Antibody Fv design against a viral A-type inclusion protein from Cytophagales

Target sequence, possibly a single domain: MRNAQAIAFSLLLLAGCQSGGNNAEKLEMEVMKVHDEVMPRMDELMDLKSQISTRISRLDSLAAASPSASSLDSLKQDGIATNQALAEADSLMMTWMNQYNPDTLKVLDEAGAVSYLSREKEKIGRVKEKFSSSIERAKKYLQSNP

Starting Fv, with heavy and light chains each numbered sequentially: VH: EVQLVESGGGLVKPGGSLKLSCTASGFSFSSYHMSWVRQTPEKRLEWVAFIYKSGSTTYYPDTVKGRFTISRDNAENTLYLQMSSLKSEDTAIYYCARQHFYVFDYWGLGTTLTVSS VL: DIQMTQSPSSLSASLGGRVTITCKASQDIYRFLAWYQHKPGKGPRLLIHYASYLRPGIPSRFSGSGSGRDYSFSISNLEPEDVATYYCLQLYSGASFGAGTKLELK

Predicted starting complex, target first:
Amino acid sequence: MRNAQAIAFSLLLLAGCQSGGNNAEKLEMEVMKVHDEVMPRMDELMDLKSQISTRISRLDSLAAASPSASSLDSLKQDGIATNQALAEADSLMMTWMNQYNPDTLKVLDEAGAVSYLSREKEKIGRVKEKFSSSIERAKKYLQSNP
Amino acid sequence: EVQLVESGGGLVKPGGSLKLSCTASGFSFSSYHMSWVRQTPEKRLEWVAFIYKSGSTTYYPDTVKGRFTISRDNAENTLYLQMSSLKSEDTAIYYCARQHFYVFDYWGLGTTLTVSS
Amino acid sequence: DIQMTQSPSSLSASLGGRVTITCKASQDIYRFLAWYQHKPGKGPRLLIHYASYLRPGIPSRFSGSGSGRDYSFSISNLEPEDVATYYCLQLYSGASFGAGTKLELK
Repeated sequence: MRNAQAIAFSLLLLAGCQSGGNNAEKLEMEVMKVHDEVMPRMDELMDLKSQISTRISRLDSLAAASPSASSLDSLKQDGIATNQALAEADSLMMTWMNQYNPDTLKVLDEAGAVSYLSREKEKIGRVKEKFSSSIERAKKYLQSNP
Repeated sequence: EVQLVESGGGLVKPGGSLKLSCTASGFSFSSYHMSWVRQTPEKRLEWVAFIYKSGSTTYYPDTVKGRFTISRDNAENTLYLQMSSLKSEDTAIYYCARQHFYVFDYWGLGTTLTVSS
Repeated sequence: DIQMTQSPSSLSASLGGRVTITCKASQDIYRFLAWYQHKPGKGPRLLIHYASYLRPGIPSRFSGSGSGRDYSFSISNLEPEDVATYYCLQLYSGASFGAGTKLELK
């Protein structure tokens, strides 16, 4: 379970209704809204990674006790691939935050700023999709491999 | 280059008031949340105030709540800290800090407040 | 409020050596932890964010790791310029710093 304090301080939810402002300002708020929706899921992602790592360790122990059990290797490889998907989602968010620079907007005209922010919205949207898909995969893996 | 320059520190008697300023340059000030962080004489760092990039929302720790007010003027690229009912425990070097997502990525050089009789 | 317990409070090491500093949070902070270097007369300098991500331009001899409540920061191949005080900071809920670790060279 996560405390909401990170949202109140470190993650920026613009709870107020923003009316007016130019198209670039509105689009930046949309980009940040997606970021703020995804970041709270980081704790769920980290928890799932930990659970899958534990499952992989259990499979290693079972394989050591039964070296000829080839089905255990398939379950282990799926677990490793699932953890890799979760790690990729984590990395995509961190890379996006490191590369996103509000100062880029300062040197662009409105059309350029809208173009830049449209691309950033697409990027953060793909990060959101990767979070959702990797978390769903992890939940299915854990449900199928108790 | 990102620059944050604090000013307004000085010597104040207990119970007094003082307003600190931080002038920002080299970046889009209105695009970043800002905080004040202080370093005590014991070299501990303490967060003392936070403000949204729009100025709409502020947060404070209990140690200063009700006594300190953070504000900003985005047209003048300036962050403020109004301090009142000052105590000897408020003696510190005060830094303004730019927040990028969930970290303070740039800090000023600080301005010193001394609260002494 | 989240308390950050940083250890050790001071340490002394030889040039070229390796040191490790730890921070323990009073609750999970989900890797929302940064490491800072602070030298007298300057503002703190961000080294590492999100527990393990090196800020662009920071030498790779600095590293960080950890999750949950337990975090570590290491400097390898110590250089004279590494003499400073180091702080961890959580920004998951409010903002809390560790008490600092003063690093000196022998």

All structures are computed, and each effect described comes from a model's assessment of the interface rather than from measurement.

1. Q: How does heavy p.Tyr102Thr (CDR-H3) with light p.Ser93Tyr (CDR-L3) compare with the template, meaning the best design so far? A: Predicted binding is much weaker. In the template, heavy Tyr102 rests against target Met97, while light Ser93 only grazes target Gln5. The mutant cannot be placed reliably, but threonine may be too small to cover the methionine.

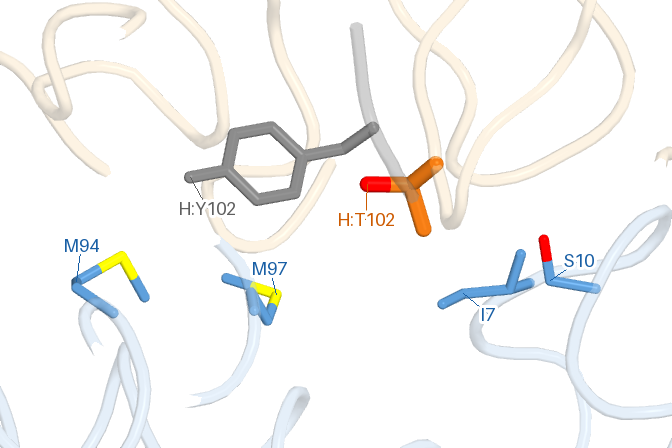
Heavy p.Tyr102Thr near target Met94 and Met97, with the old side chain gray, the new one orange and target residues blue. Each close-up shows one of several predicted models, with close polar atoms joined by dashes; only those that persist from model to model count as bonds in the text.

2. Q: What follows from heavy p.Tyr102Phe with light p.Arg31Lys/p.Tyr53Arg/p.Leu91Met, spanning all three light loops? A: The set is predicted to be strongly deleterious. Heavy Tyr102, light Arg31 and light Tyr53 contact target Met97, Met46 and Met94, respectively. Phenylalanine keeps the ring and lysine the charge, but with the mutant's position uncertain, no single change can be blamed.

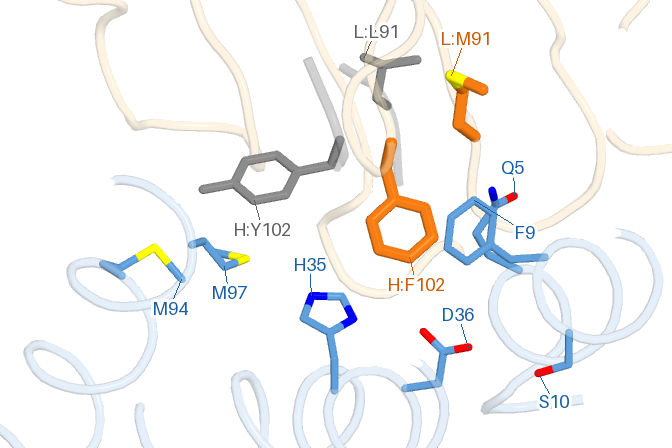
Heavy p.Tyr102Phe and light p.Leu91Met near target Phe9, His35 and Met97.

3. Q: What does light p.Gln27Leu/p.Arg31Trp/p.Tyr50Phe/p.Tyr92Leu do? A: It is predicted to weaken binding greatly. In the template, light Arg31 meets target Met46, light Tyr50 covers target Met42 and Met94, and light Tyr92 meets target Arg2. No dependable complex emerges; stripping a charge and hydroxyls from these contact residues may matter.

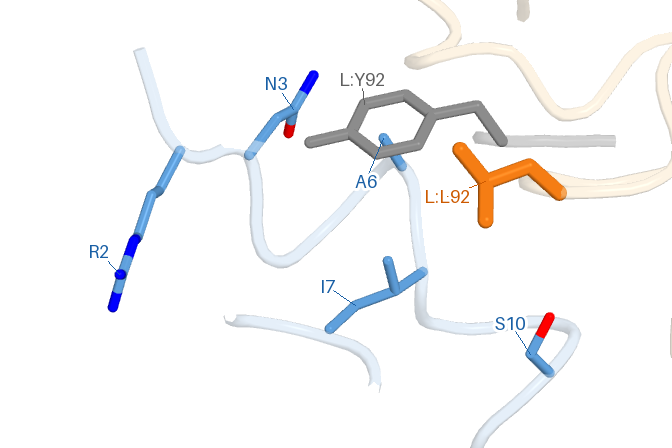
Light p.Tyr92Leu near target Arg2, Ala6 and Ile7.

4. Q: How does heavy p.Gln99Glu/p.Phe101Ile, in CDR-H3, fare with light p.Tyr53Arg/p.Leu91Met? A: Predicted binding is far weaker. Heavy Phe101 nestles among target Met32, His35, Trp96, Met97 and Tyr100. The mutant's arrangement is unresolved, but branched isoleucine plausibly fills this largely aromatic and sulfur-containing pocket less well than a flat ring.

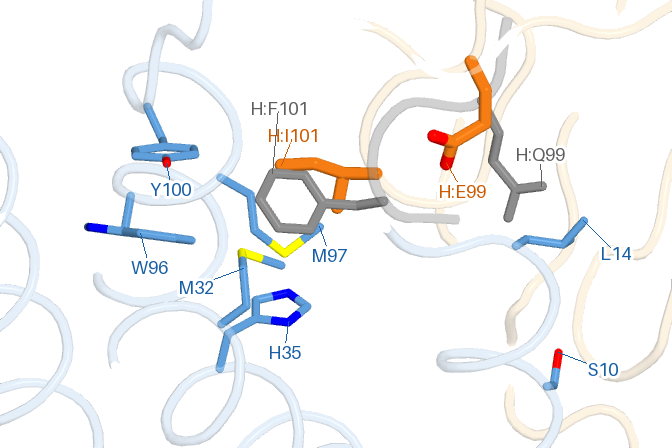
Heavy p.Phe101Ile/p.Gln99Glu near target Met32, His35, Trp96 and Met97.

5. Q: What is the effect of heavy p.His33Ser/p.Val103Thr with light p.Arg55Gln? A: It is predicted to be about neutral, and the template stays. None of these loop positions touches the target consistently, before or after. Elsewhere, heavy Tyr52 gains contact with target Gly16, while heavy Phe101 loses target Tyr100.

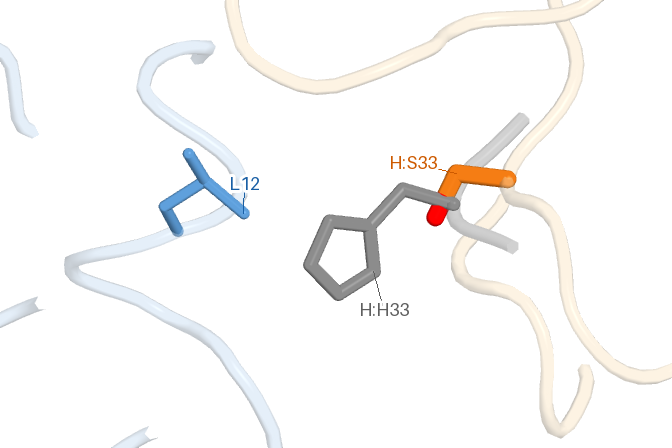
Heavy p.His33Ser near target Leu12.

6. Q: What happens with heavy p.Phe101Ile/p.Tyr102Phe and light p.Arg31Asn? A: A large weakening of binding is predicted. Both heavy rings that contact target Met97 are altered, and shorter asparagine may not reach target Met46 as light Arg31 does. The model offers no trustworthy placement to check this against.

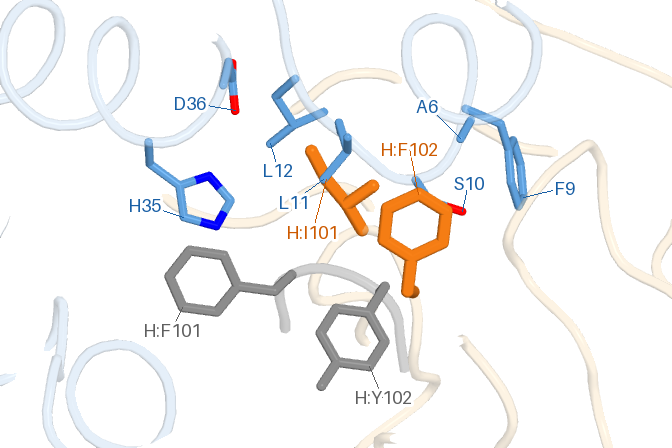
Heavy p.Phe101Ile/p.Tyr102Phe, laid onto the template's pose, near target Phe9, Leu12 and His35.

7. Q: How does heavy p.Tyr102Glu behave alongside light p.Gly94Lys, in CDR-L3? A: The pair is predicted to be highly deleterious, and its docking is uncertain. A carboxylate probably suits target Met97 less well than a ring. Light Gly94 has no regular target contact, though replacing glycine could restrict its loop.

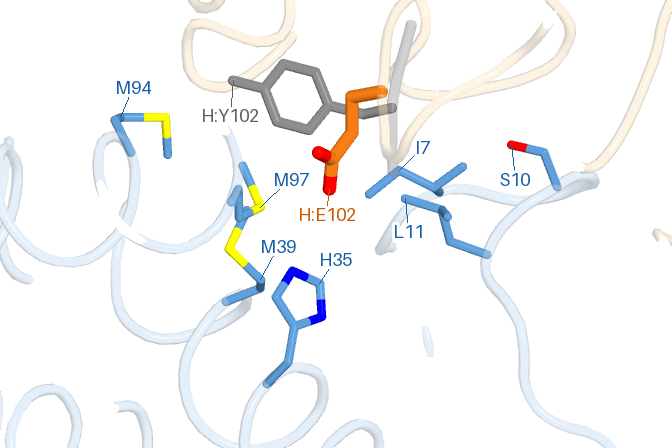
Heavy p.Tyr102Glu near target His35, Met39 and Met97.

8. Q: What results from heavy p.His100Lys/p.Tyr102Phe with light p.Leu91Met? A: Predicted binding is weaker. The template's heavy His100 hydrogen-bonds to the backbone of target Met97, a bond that flexible lysine may not reproduce. This mutant also lacks a reliable placement, as has every mutant so far that replaces heavy Tyr102, though always with other changes.

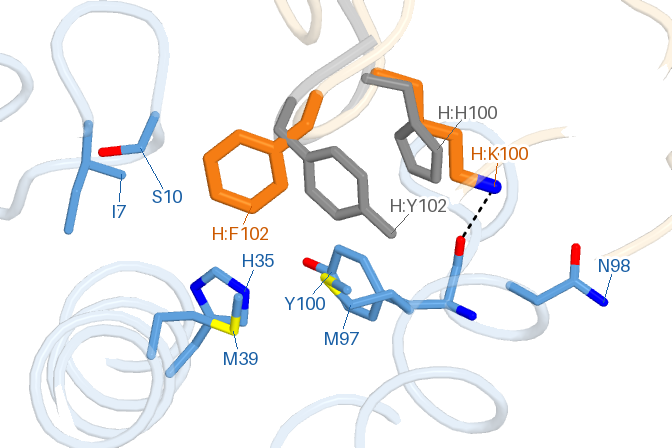
Heavy p.His100Lys/p.Tyr102Phe near target Met97, Asn98 and Tyr100.

9. Q: What about heavy p.Phe27Gly/p.Ser31Gln, in CDR-H1, with light p.Tyr53Asp? A: These changes are predicted to weaken binding sharply, leaving the geometry in doubt. In the template, heavy Ser31 contacts target Pro102 and light Tyr53 contacts target Met94. Aspartate might be repelled by nearby target Asp90, and glycine might loosen the heavy loop.

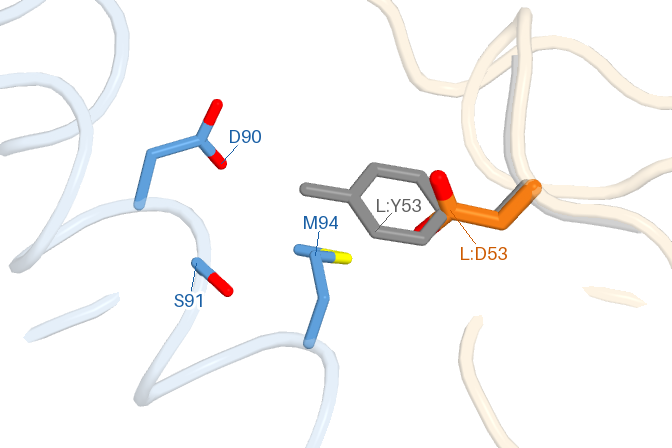
Light p.Tyr53Asp, laid onto the template's pose, near target Asp90 and Met94.

10. Q: How does heavy p.Phe101Ile/p.Tyr102Phe combine with light p.Tyr53Arg/p.Leu91Met? A: Predicted binding is again much weaker, without a credible docking. As in mutants 4 and 6, the ring of heavy Phe101 is removed from the pocket around target Trp96. That makes it a suspect, although no mutant isolates it.

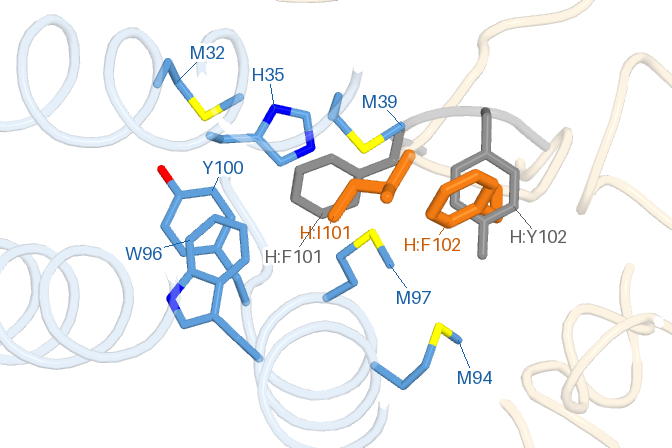
Heavy p.Phe101Ile/p.Tyr102Phe near target Met32, His35, Trp96 and Met97.

11. Q: What does light p.Tyr30Gln/p.Tyr53Arg, in CDR-L1 and CDR-L2, do? A: It is predicted to strengthen binding and becomes the template. Light Arg53 keeps the contact with target Met94 and adds a salt bridge to target Asp90, while light Gln30 stays against target Asp43. Light Arg31 gains a salt bridge to target Asp47, and light Tyr50 a hydrogen bond to the Asp43 backbone. These seem to outweigh light Asp28 approaching the like-charged Asp43 and heavy Phe101 losing target Tyr100. Earlier mutants with light Arg53 probably suffered from their other changes.

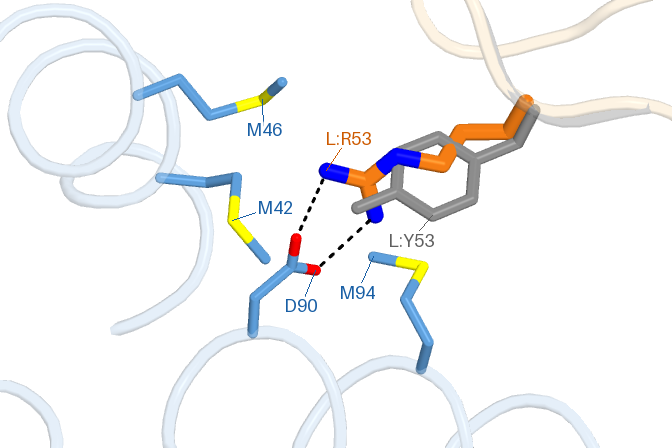
Light p.Tyr53Arg, with the old binder laid onto the new pose, near target Met46, Asp90 and Met94.

12. Q: What follows from light p.Arg53Thr/p.Leu91Ile? A: Predicted binding becomes far weaker, and the complex is poorly defined. Short, neutral threonine cannot make the salt bridge from light Arg53 to target Asp90. Isoleucine also reshapes light position 91, which lay against target Phe9, so either change could contribute.

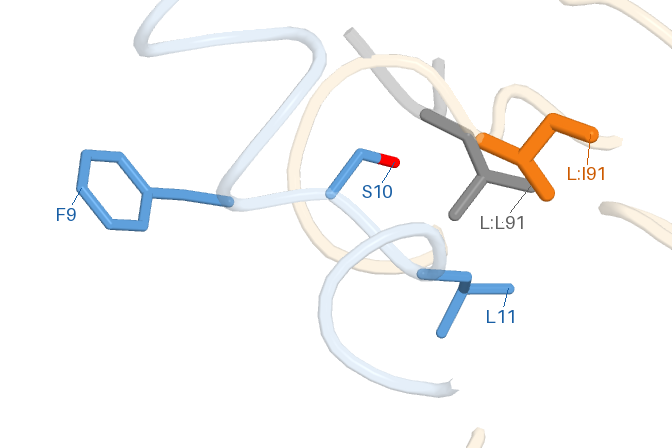
Light p.Leu91Ile near target Phe9, Ser10 and Leu11.

13. Q: How does heavy p.Phe27Trp/p.Ser31Met fare with light p.Leu91Met? A: The set is predicted to be beneficial and is carried forward. Heavy Ser31 only brushed target Pro102, whereas the longer, nonpolar Met31 lies against both Pro102 and Leu105, a plausible source of the gain. Heavy Trp27 remains peripheral, and light Met91 touches target Phe9 less than leucine did. Heavy Ser28 adds a hydrogen bond to target Asp103, and light Arg53 reaches target Met46.

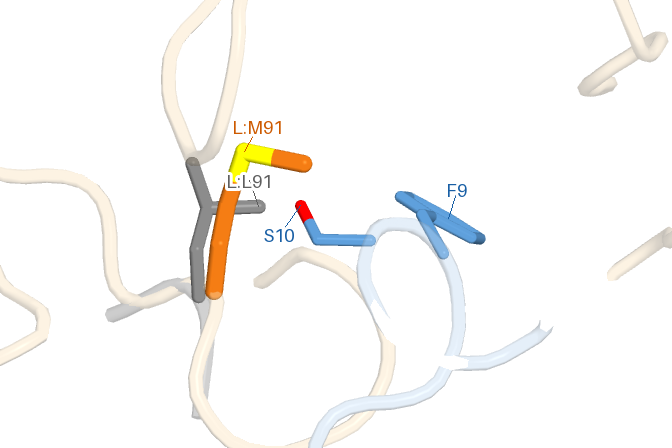
Light p.Leu91Met near target Phe9 and Ser10.

14. Q: What is the effect of light p.Arg31Asn/p.Phe32Asp/p.Tyr92Pro? A: A large loss of binding is predicted, with no dependable placement. Asparagine cannot keep the salt bridges from light Arg31 to target Asp43 and Asp47. Aspartate brings negative charge toward this acidic helix and removes the ring covering target Met39. Proline, replacing a contact with target Ile7, may also distort CDR-L3.

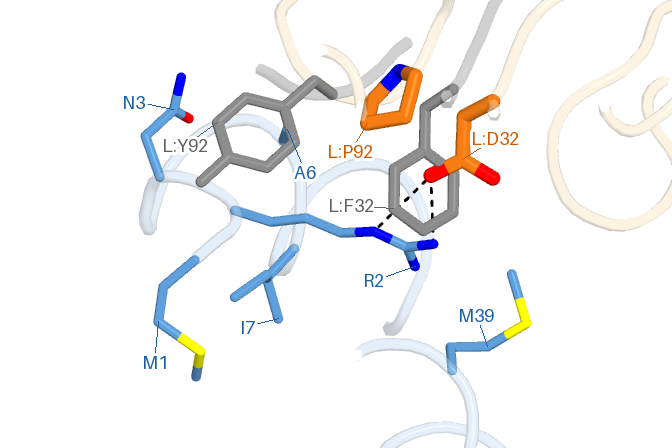
Light p.Phe32Asp/p.Tyr92Pro near target Arg2, Ile7 and Met39.

15. Q: What happens with heavy p.Tyr32Trp/p.Tyr59Val/p.Val103Ala and the framework change light p.His49Ile? A: Predicted binding is stronger, making this the new template. Heavy Trp32 retains the contact with target Pro102 and extends to target Asp103, with which it forms a hydrogen bond. Its larger ring, bearing an NH donor, is the likeliest contributor. Heavy Val59 gives up contact with target Phe9, heavy Ala103 makes no lasting contact, and light Ile49 skims target Met94 as histidine did.

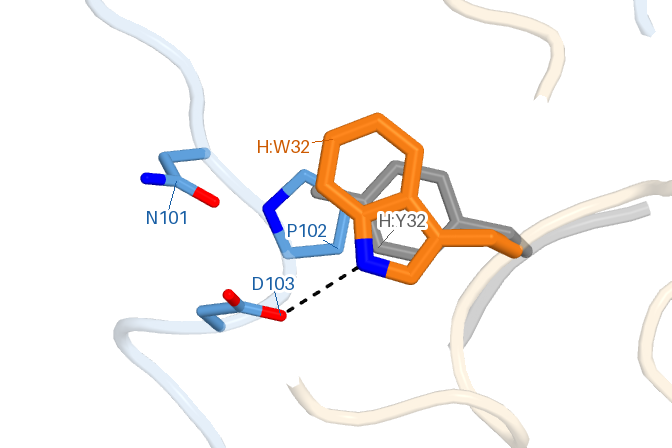
Heavy p.Tyr32Trp near target Asn101, Pro102 and Asp103.

16. Q: What does light p.Gln30Trp/p.Phe32Ile/p.Tyr92Leu do? A: It is predicted to weaken binding. Light Trp30 adds target Arg2, Ala6 and Pro40 to its Asp43 contact, and light Leu92 meets target Ala6 and forms a backbone hydrogen bond with Ala8. Heavy Phe101 also regains target Tyr100. However, light Ile32 loses target Met39 and light Arg53 loses target Met46, suggesting that these methionines matter more than the added contacts.

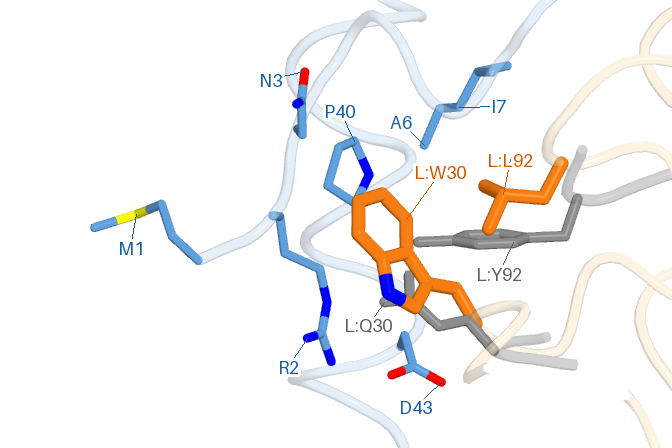
Light p.Gln30Trp/p.Tyr92Leu near target Arg2, Ala6, Pro40 and Asp43.

17. Q: How does heavy p.Ser28Tyr/p.Met31Asp fare with light p.Arg53Gln/p.Ser93Arg? A: The combination is predicted to be strongly deleterious. Heavy Tyr28 loses the backbone hydrogen bond to target Asp103, and charged heavy Asp31 leaves target Pro102 and Leu105. Light Gln53 keeps target Met94 but loses Met46 and the Asp90 salt bridge, while light Arg93 has no stable partner. The binder shifts, separating heavy Trp32 from target Asp103 and heavy Lys53 from target Glu28. New contacts with target Asn98 and Tyr100 apparently cannot compensate.

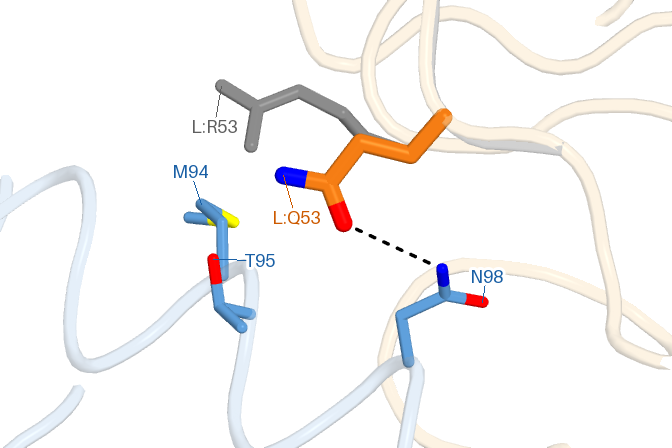
Light p.Arg53Gln, with the old binder laid onto the new pose, near target Met94, Thr95 and Asn98.

The best design is mutant 15, with a confidently modelled interface and much stronger predicted binding than the start. It carries heavy p.Phe27Trp/p.Ser31Met/p.Tyr32Trp/p.Tyr59Val/p.Val103Ala and light p.Tyr30Gln/p.His49Ile/p.Tyr53Arg/p.Leu91Met.

Final sequence: VH: EVQLVESGGGLVKPGGSLKLSCTASGWSFSMWHMSWVRQTPEKRLEWVAFIYKSGSTTVYPDTVKGRFTISRDNAENTLYLQMSSLKSEDTAIYYCARQHFYAFDYWGLGTTLTVSS VL: DIQMTQSPSSLSASLGGRVTITCKASQDIQRFLAWYQHKPGKGPRLLIIYASRLRPGIPSRFSGSGSGRDYSFSISNLEPEDVATYYCLQMYSGASFGAGTKLELK

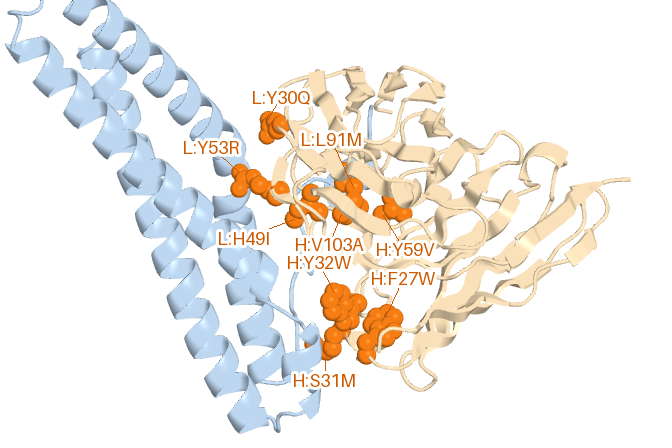
The final complex, with the target pale blue, the binder pale orange and side chains that differ from the start as orange spheres.

The predictions favor aromatic rings against the target's methionine-rich helices: heavy Phe101 at Met32, His35, Trp96 and Met97, heavy Tyr102 at His35, Met39 and Met97, light Phe32 at Met39, and light Tyr50 at Met39, Met42 and Met46. For the target's acidic residues they favor long, positive side chains: light Arg31 at Asp43 and Asp47, light Arg53 at Asp90, and heavy Lys53 at Glu28. Around target Pro102, Asp103 and Leu105, they favor nonpolar heavy Met31 and hydrogen bonding from heavy Ser28 and Trp32.

Because changes always came in groups, these preferences are inferences. The predictions argue against replacing the central rings, shortening either light-chain arginine, placing carboxylates beside the target's acidic or nonpolar patches, and trading methionine contacts for contacts near its N-terminus.